Substitutions in a nanobody designed against the protease Prp

The target was the ribosomal processing cysteine protease Prp from Lactobacillaceae.

Target sequence: MIHANIIRNGKVIEGFDITGHAGFAKAGEDIVCAAVSVLAINTINTLEKLLKQKFELVEDQKNGGLLQVALSDEGRNNPAVQLILSSLELGLRDVEQSYPKYIKTNIN

Starting nanobody, numbered sequentially along the chain: EVQLVESGGGVVQPGGSLRLSCAASGFTSSRGIMYWYRQAAGIERELIARIFHRGSATYVDSVKGRFTISRDNSENTMYLQMNSLRAEDTGLYYCAKRDPRSSSGSEKIWGQGTLVTVSS

Every structure and outcome here came from comparing computer predictions of the interface, and none was measured.

1. The first candidate combined Thr58Val in CDR2 with Gly105His in CDR3, and it scored far below the starting nanobody, the initial baseline. Thr58 had hydrogen-bonded to the target's Glu14 and rested against both Glu14 and Arg76, while Gly105 had only grazed the target's His3, Asn5 and Asn106. Valine removed a hydroxyl and histidine added a ring where there had been no side chain. The model could not place the variant reliably, and either change could have been responsible.

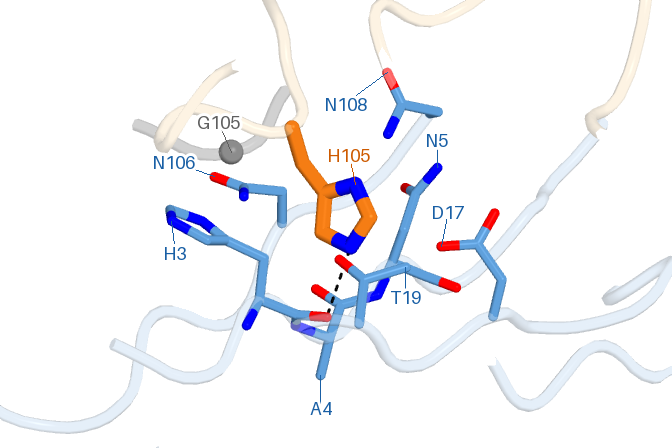
Gly105His, with the old residue in gray, the new side chain in orange and target residues including His3, Asn5 and Asn106 in blue. Here and below, any dashes link polar atoms that lie close in one sampled model; the text follows the consensus of the predictions, so the two can differ.

2. With Arg54His in CDR2, the modelled interface deteriorated. Arginine had lain against the target's Glu56 and Val58, and its backbone had formed a hydrogen bond to Glu56. Histidine kept only the Val58 contact. A long, positively charged side chain probably suited this acidic neighbour better than a short, mostly neutral ring, and Arg54 stayed.

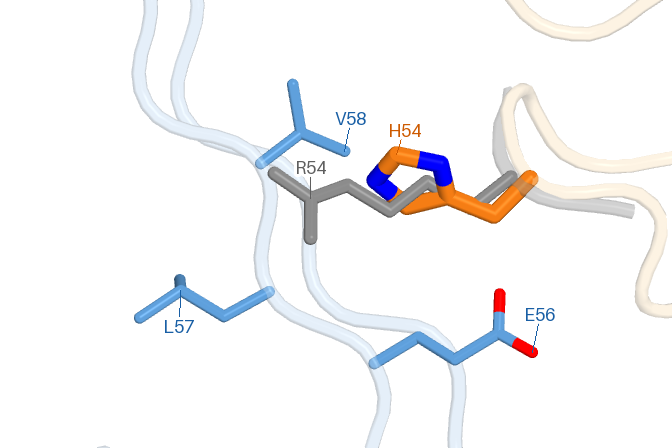
Arg54His beside the target's Glu56, Leu57 and Val58.

3. Ser104Tyr in CDR3 was predicted to be tolerated, with no gain to change the baseline. Serine's backbone hydrogen bond to the target's Asn106 disappeared, and the tyrosine found no lasting partner. Elsewhere, the nanobody's Arg98 and Pro100 gained hydrogen bonds to the target's Asn108 and Thr19, respectively, while its Phe52 lost touch with the target's Gln68. These shifts may have roughly cancelled.

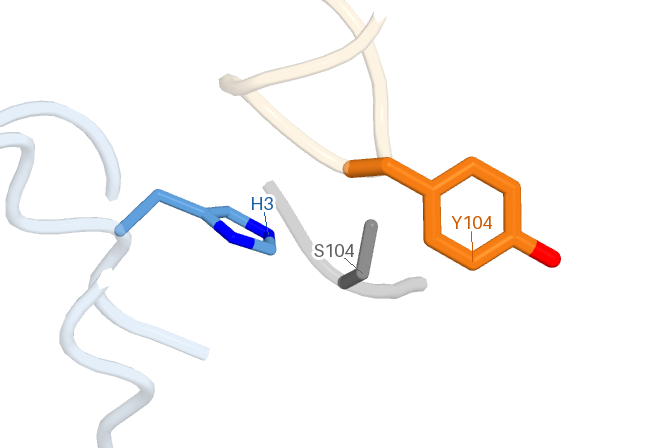
Ser104Tyr shown with the target's His3.

4. Ser56Trp in CDR2 made the nanobody less likely to bind, by the model, and was set aside. The large indole spread over the target's Phe55, Glu56, Leu71 and Ser72, but the backbone hydrogen bond from position 56 to the target's Glu56 was lost, as was the one from the nanobody's Ser104 to Asn106. Making room for the ring may have displaced the loop, at a cost that the broader contact did not repay.

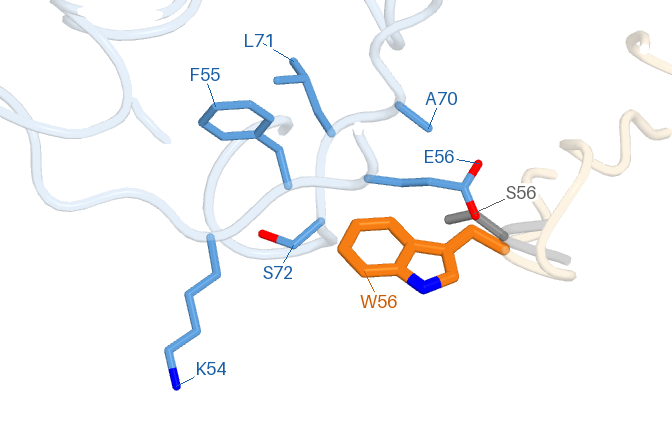
Ser56Trp among target residues including Phe55, Glu56, Leu71 and Ser72.

5. Arg50Ile and Gly55Asn, both in CDR2, were together predicted to be severely damaging, and no dependable complex emerged. Arg50 had made a salt bridge to the target's Glu14, leaned on Ile7 and hydrogen-bonded to the backbones of Arg8 and Asn108. Isoleucine could supply none of those polar interactions. Gly55 had scarcely reached the target's Glu56, but its flexibility may have mattered to the loop, so the loss could not be assigned to position 50 alone.

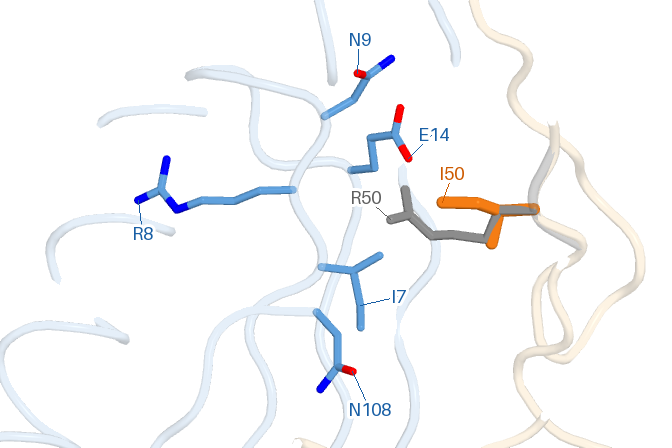
Arg50Ile, with the variant laid onto the baseline's pose, near the target's Ile7, Arg8, Asn9, Glu14 and Asn108.

6. Ser29Thr in CDR1 scored level with the baseline and was not retained. Serine had just brushed the target's Asn63, and threonine made no consistent contact. The nanobody's Arg31 lost its packing against the target's Asp60 and Leu66, while its Ser56 gained a hydrogen bond to the target's Glu56. Position 29 appeared to lie at the rim, where an extra methyl group mattered little.

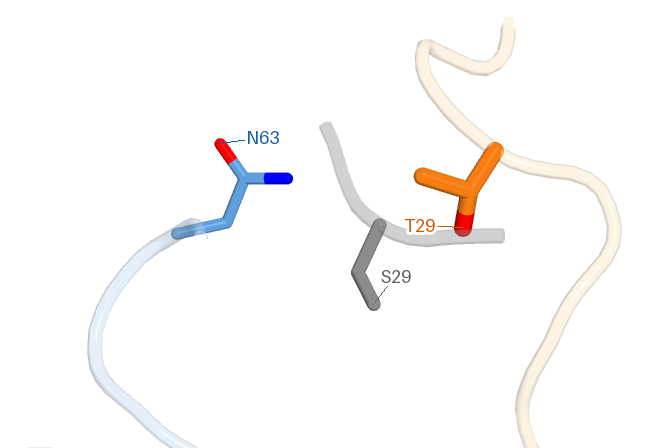
Ser29Thr near the target's Asn63.

7. The candidate carrying Thr58Ile in CDR2 scored below the baseline. Isoleucine still touched the target's Glu14 and Arg76, but without a hydroxyl it could not hydrogen-bond to Glu14. The nanobody's Phe52 also lost contact with that glutamate, although its Ser56 gained a hydrogen bond to the target's Glu56. A purely hydrocarbon side chain seemed a poor match for two charged neighbours.

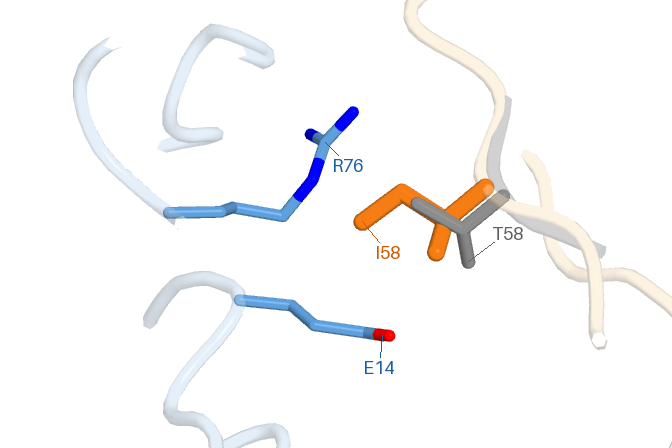
Thr58Ile with the target's Glu14 and Arg76.

8. Arg98His in CDR3 was predicted to be damaging. Arginine had rested on the target's Asn5 and formed a salt bridge with Asp17. Histidine, shorter and usually uncharged, was unlikely to maintain that pairing. The variant's placement was too uncertain for its contacts to be read, so this explanation rested on the chemistry removed.

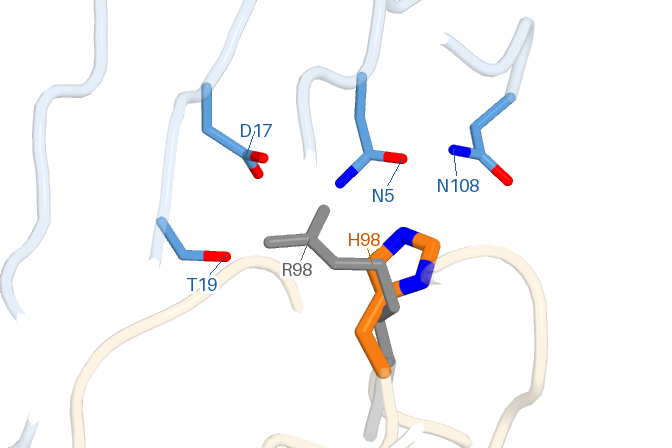
Arg98His with the target's Asn5, Asp17, Thr19 and Asn108.

9. Thr58Ser in CDR2 improved the modelled interface and became the new baseline. Serine preserved the hydrogen bond to the target's Glu14 while giving up threonine's packing against Glu14 and Arg76. Next door, the backbone of the nanobody's Ala57 gained a hydrogen bond to Arg76, though its Ser104 lost the one to the target's Asn106. Set beside the isoleucine result, this suggested that the hydroxyl was the useful part of threonine, and that shedding the methyl let the backbone settle.

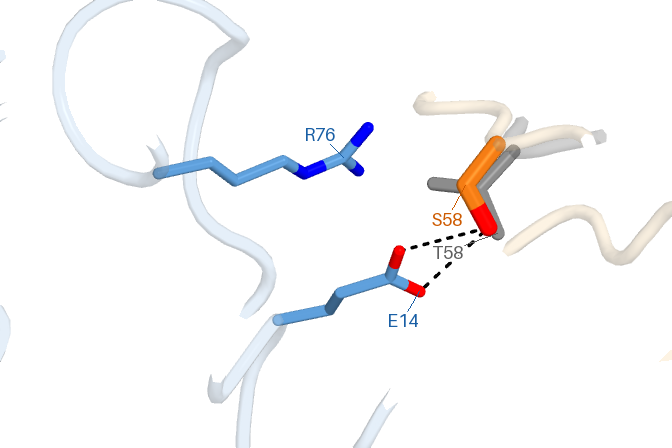
Thr58Ser beside the target's Glu14 and Arg76.

10. Ser56Thr, also in CDR2, was predicted to be advantageous and joined Ser58 in the baseline. Ser56 had by now been hydrogen-bonding to the target's Glu56 through both backbone and side chain. Threonine kept this arrangement and added close contact with the target's Glu56 and Ala70. Unlike tryptophan, it apparently filled a little space without disturbing the polar interactions.

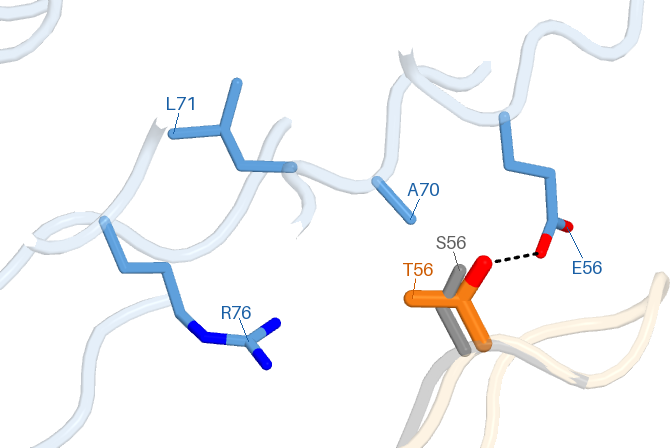
Ser56Thr with the target's Glu56, Ala70, Leu71 and Arg76.

11. When Ile33His in CDR1 was paired with Phe52His in CDR2, the modelled interface deteriorated sharply. Both original residues had pressed against the target's Ile7, and Phe52 had also covered Gln68 and Ala70. With the histidines, the model found no convincing binding position. Polar rings were probably ill suited to this largely nonpolar patch, though their separate effects could not be told apart.

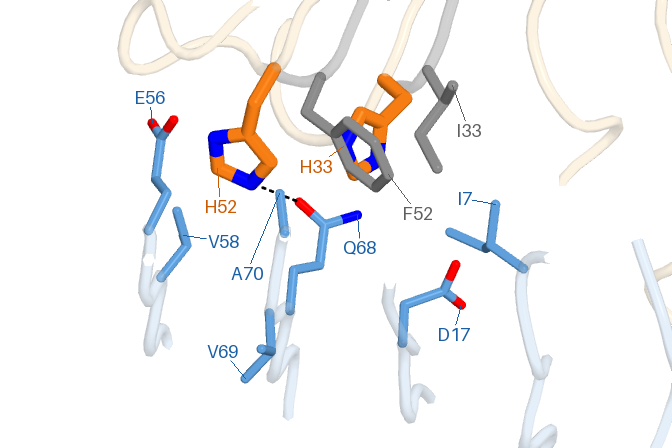
Phe52His and Ile33His with target residues including Ile7, Gln68 and Ala70.

12. Phe52Ile alone left the nanobody far less likely to bind, by the model. Phenylalanine had spanned the target's Ile7, Gln68 and Ala70, whereas the isoleucine variant could not be positioned with any certainty. Since both side chains were hydrophobic, that property alone was evidently insufficient. The patch seemed to call for the reach and flat face of a large aromatic ring.

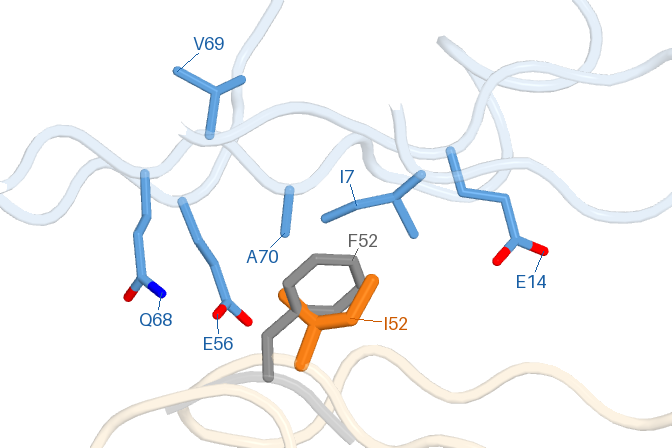
Phe52Ile among target residues including Ile7, Glu14, Gln68 and Ala70.

13. Two CDR3 substitutions, Pro100Leu and Ser103Val, left the modelled interface about as good as before, and the baseline stood. Proline had touched the target's Asp17 and Leu66, and leucine touched Thr19 and Leu66 instead. Valine retained serine's hydrogen bond to the target's His3, which ran through the nanobody's backbone and so needed no hydroxyl. The added hydrophobic bulk brought no evident benefit.

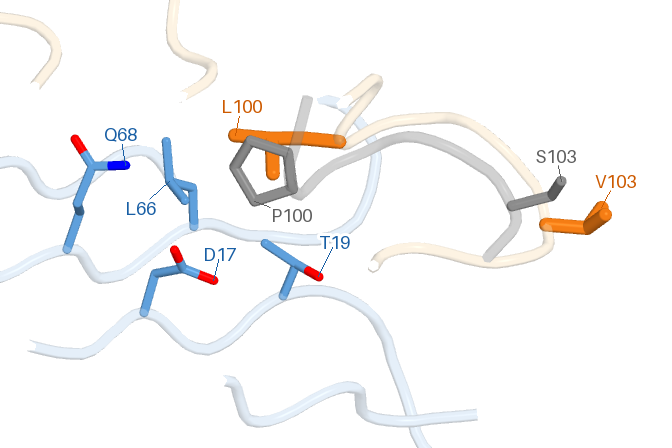
Pro100Leu and Ser103Val with the target's Asp17, Thr19, Leu66 and Gln68.

14. Thr56Lys in CDR2 was predicted to be tolerated, but it did not displace threonine. Lysine kept the backbone hydrogen bond to the target's Glu56 and the contacts with Glu56 and Ala70, reached Ser72 and Arg76, and formed a salt bridge with Asp73. The nanobody's Arg31 and Phe52 also gained contacts. However, threonine's side-chain hydrogen bond to Glu56 was gone, along with those from the backbones of the nanobody's His53 and Arg54. These losses and the nearby positive charge of Arg76 plausibly offset the gains.

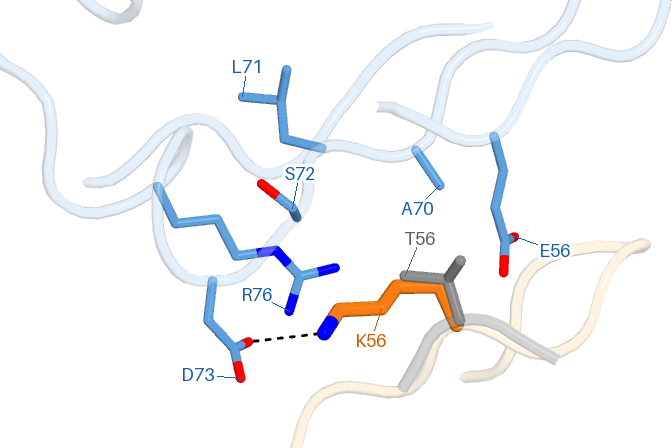
Thr56Lys with target residues including Glu56, Ala70, Asp73 and Arg76.

15. Pro100Ala in CDR3 scored about the same as the baseline and was not carried forward. Proline's contacts with the target's Asp17 and Leu66 gave way to a backbone hydrogen bond to Thr19. With proline, leucine and alanine all faring similarly, this position appeared to depend on neither a rigid ring nor a particular size.

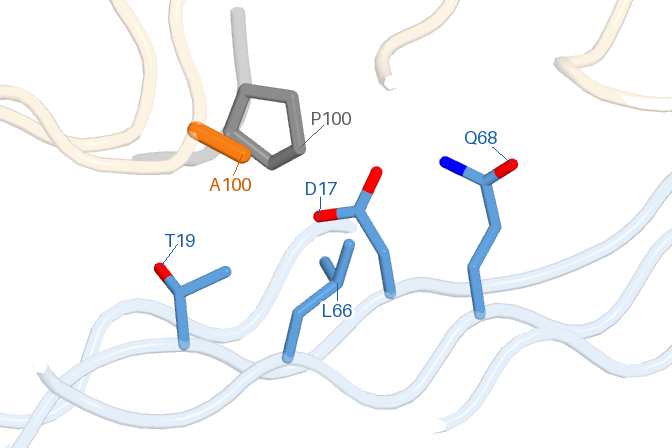
Pro100Ala near the target's Asp17, Thr19, Leu66 and Gln68.

16. Phe52Trp in CDR2 together with Arg101Gly in CDR3 scored above the baseline, and both were carried forward. Tryptophan held phenylalanine's contacts with the target's Ile7, Gln68 and Ala70 and extended to Glu14. Glycine surrendered arginine's salt bridge with the target's Asp60 and its contact with Leu66, while the backbone of the nanobody's Arg31 gained a hydrogen bond to Gln68. The larger ring may have covered the patch better, or glycine may have relaxed CDR3, but neither substitution was tested alone.

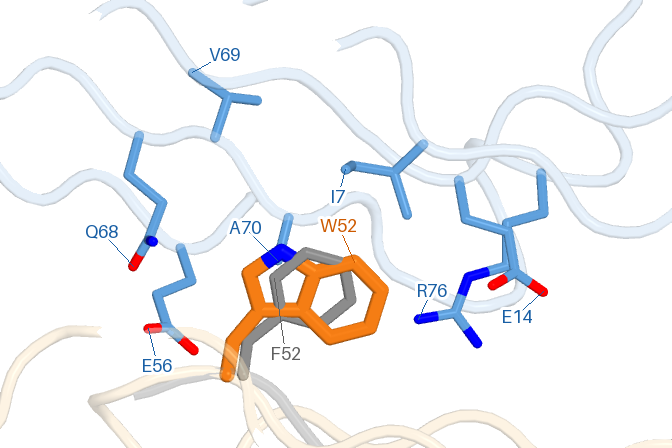
Phe52Trp among target residues including Ile7, Glu14, Gln68 and Ala70.

17. Ser58Arg in CDR2 was predicted to be damaging, so serine remained. Arginine replaced the hydrogen bond to the target's Glu14 with packing against Glu14 and Arg76, a salt bridge to Asp73 and a hydrogen bond to the backbone of Leu71. It also brought a positive charge close to Arg76, whose hydrogen bond with the nanobody's Ala57 vanished amid other small shifts. Repulsion and crowding probably outweighed the new interactions, consistent with a preference for a small hydroxyl side chain here.

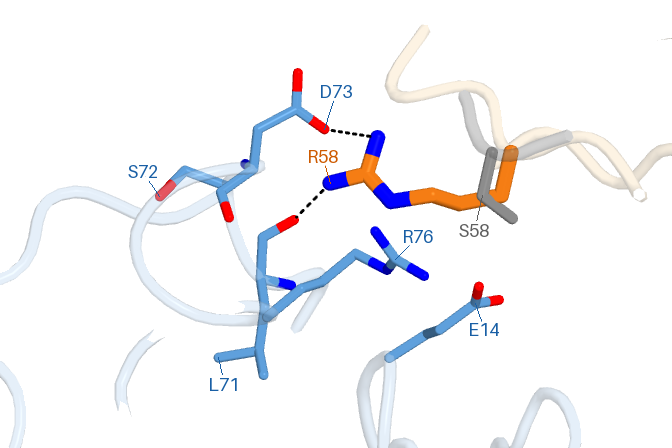
Ser58Arg with the target's Glu14, Leu71, Ser72, Asp73 and Arg76.

18. The CDR2 pair Trp52Phe and Arg54Ser scored far below the baseline. Phenylalanine still covered the target's Ile7, Gln68 and Ala70, touching Gly15 in place of Glu14. Ser54 stayed against the target's Glu56 but lost the backbone hydrogen bond to it and the contact with Val58. The nanobody's His53 and Thr56 also lost their hydrogen bonds to Glu56, and new contacts elsewhere did not compensate. The unravelling of this network was a likely cause, although each substitution's share was unresolved.

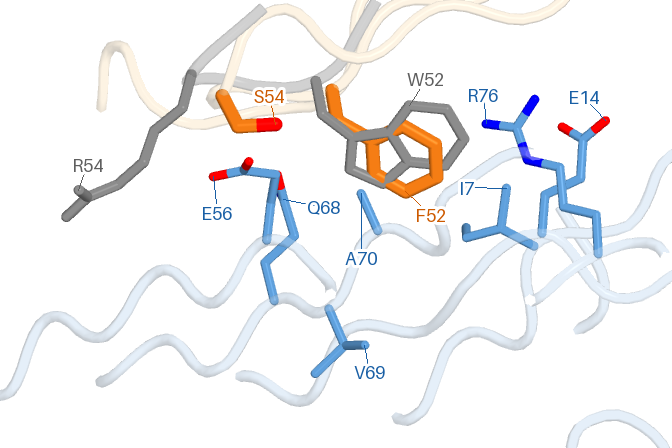
Trp52Phe and Arg54Ser with target residues including Ile7, Glu14, Glu56 and Gln68.

19. With Ser29Arg in CDR1, the nanobody was about as likely to bind as before, by the model, and the baseline was unchanged. Serine had had no stable partner, whereas arginine formed a salt bridge with the target's Asp60. The nanobody's Pro100 gained contacts, but its Arg31 and Ser103 lost backbone hydrogen bonds to the target's Gln68 and His3, respectively. A salt bridge at the rim, competing with water, may have been worth little.

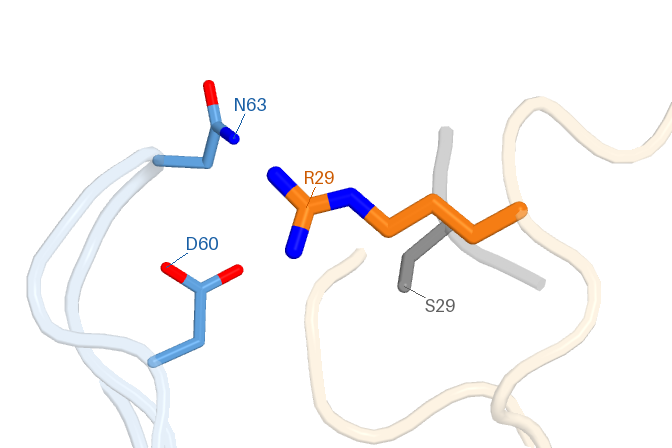
Ser29Arg near the target's Asp60 and Asn63.

The best design overall was candidate 16, which carried Phe52Trp, Ser56Thr, Thr58Ser and Arg101Gly. It scored far above the starting nanobody, and its interface was predicted with confidence.

Final sequence: EVQLVESGGGVVQPGGSLRLSCAASGFTSSRGIMYWYRQAAGIERELIARIWHRGTASYVDSVKGRFTISRDNSENTMYLQMNSLRAEDTGLYYCAKRDPGSSSGSEKIWGQGTLVTVSS

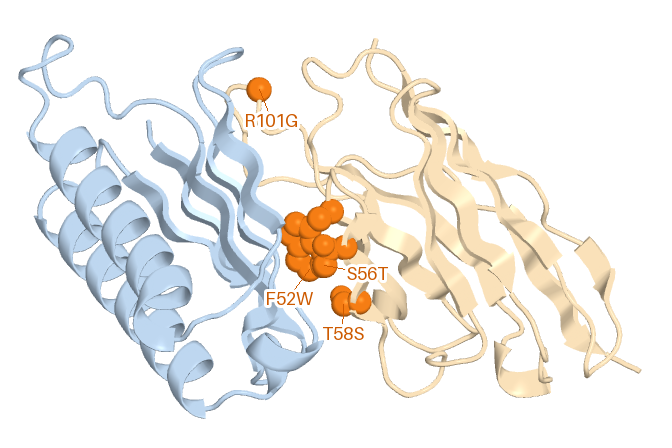
The whole final complex, with the target in pale blue, the nanobody in pale orange and the side chains that differ from the start as orange spheres.

Taken together, the predictions favored a binder centred on CDR2. Position 52 needed a large aromatic ring, phenylalanine or tryptophan, over the target's Ile7, Gln68 and Ala70, with the nanobody's Ile33 also covering Ile7. Arginine was preferred at 54 and threonine at 56, where lysine did about as well, in a loop whose backbone hydrogen-bonded to the target's Glu56. At 58, serine offered the target's Glu14 a hydroxyl with the least bulk. Around this core, the nanobody's Arg31, Arg50 and Arg98 paired with the target's Asp60, Glu14 and Asp17, respectively, although only Arg98 was tested by itself.

The predictions argued against isoleucine at 52, histidines over the Ile7 patch, tryptophan at 56, a hydrophobic or long positive side chain at 58, and shorter replacements for Arg54, Arg98 and probably Arg50. Positions 29, 100, 103 and 104 accepted the substitutions tried without benefit. Extra salt bridges did not by themselves improve the modelled interface, and the favored designs fitted closely while keeping the CDR2 hydrogen bonds intact.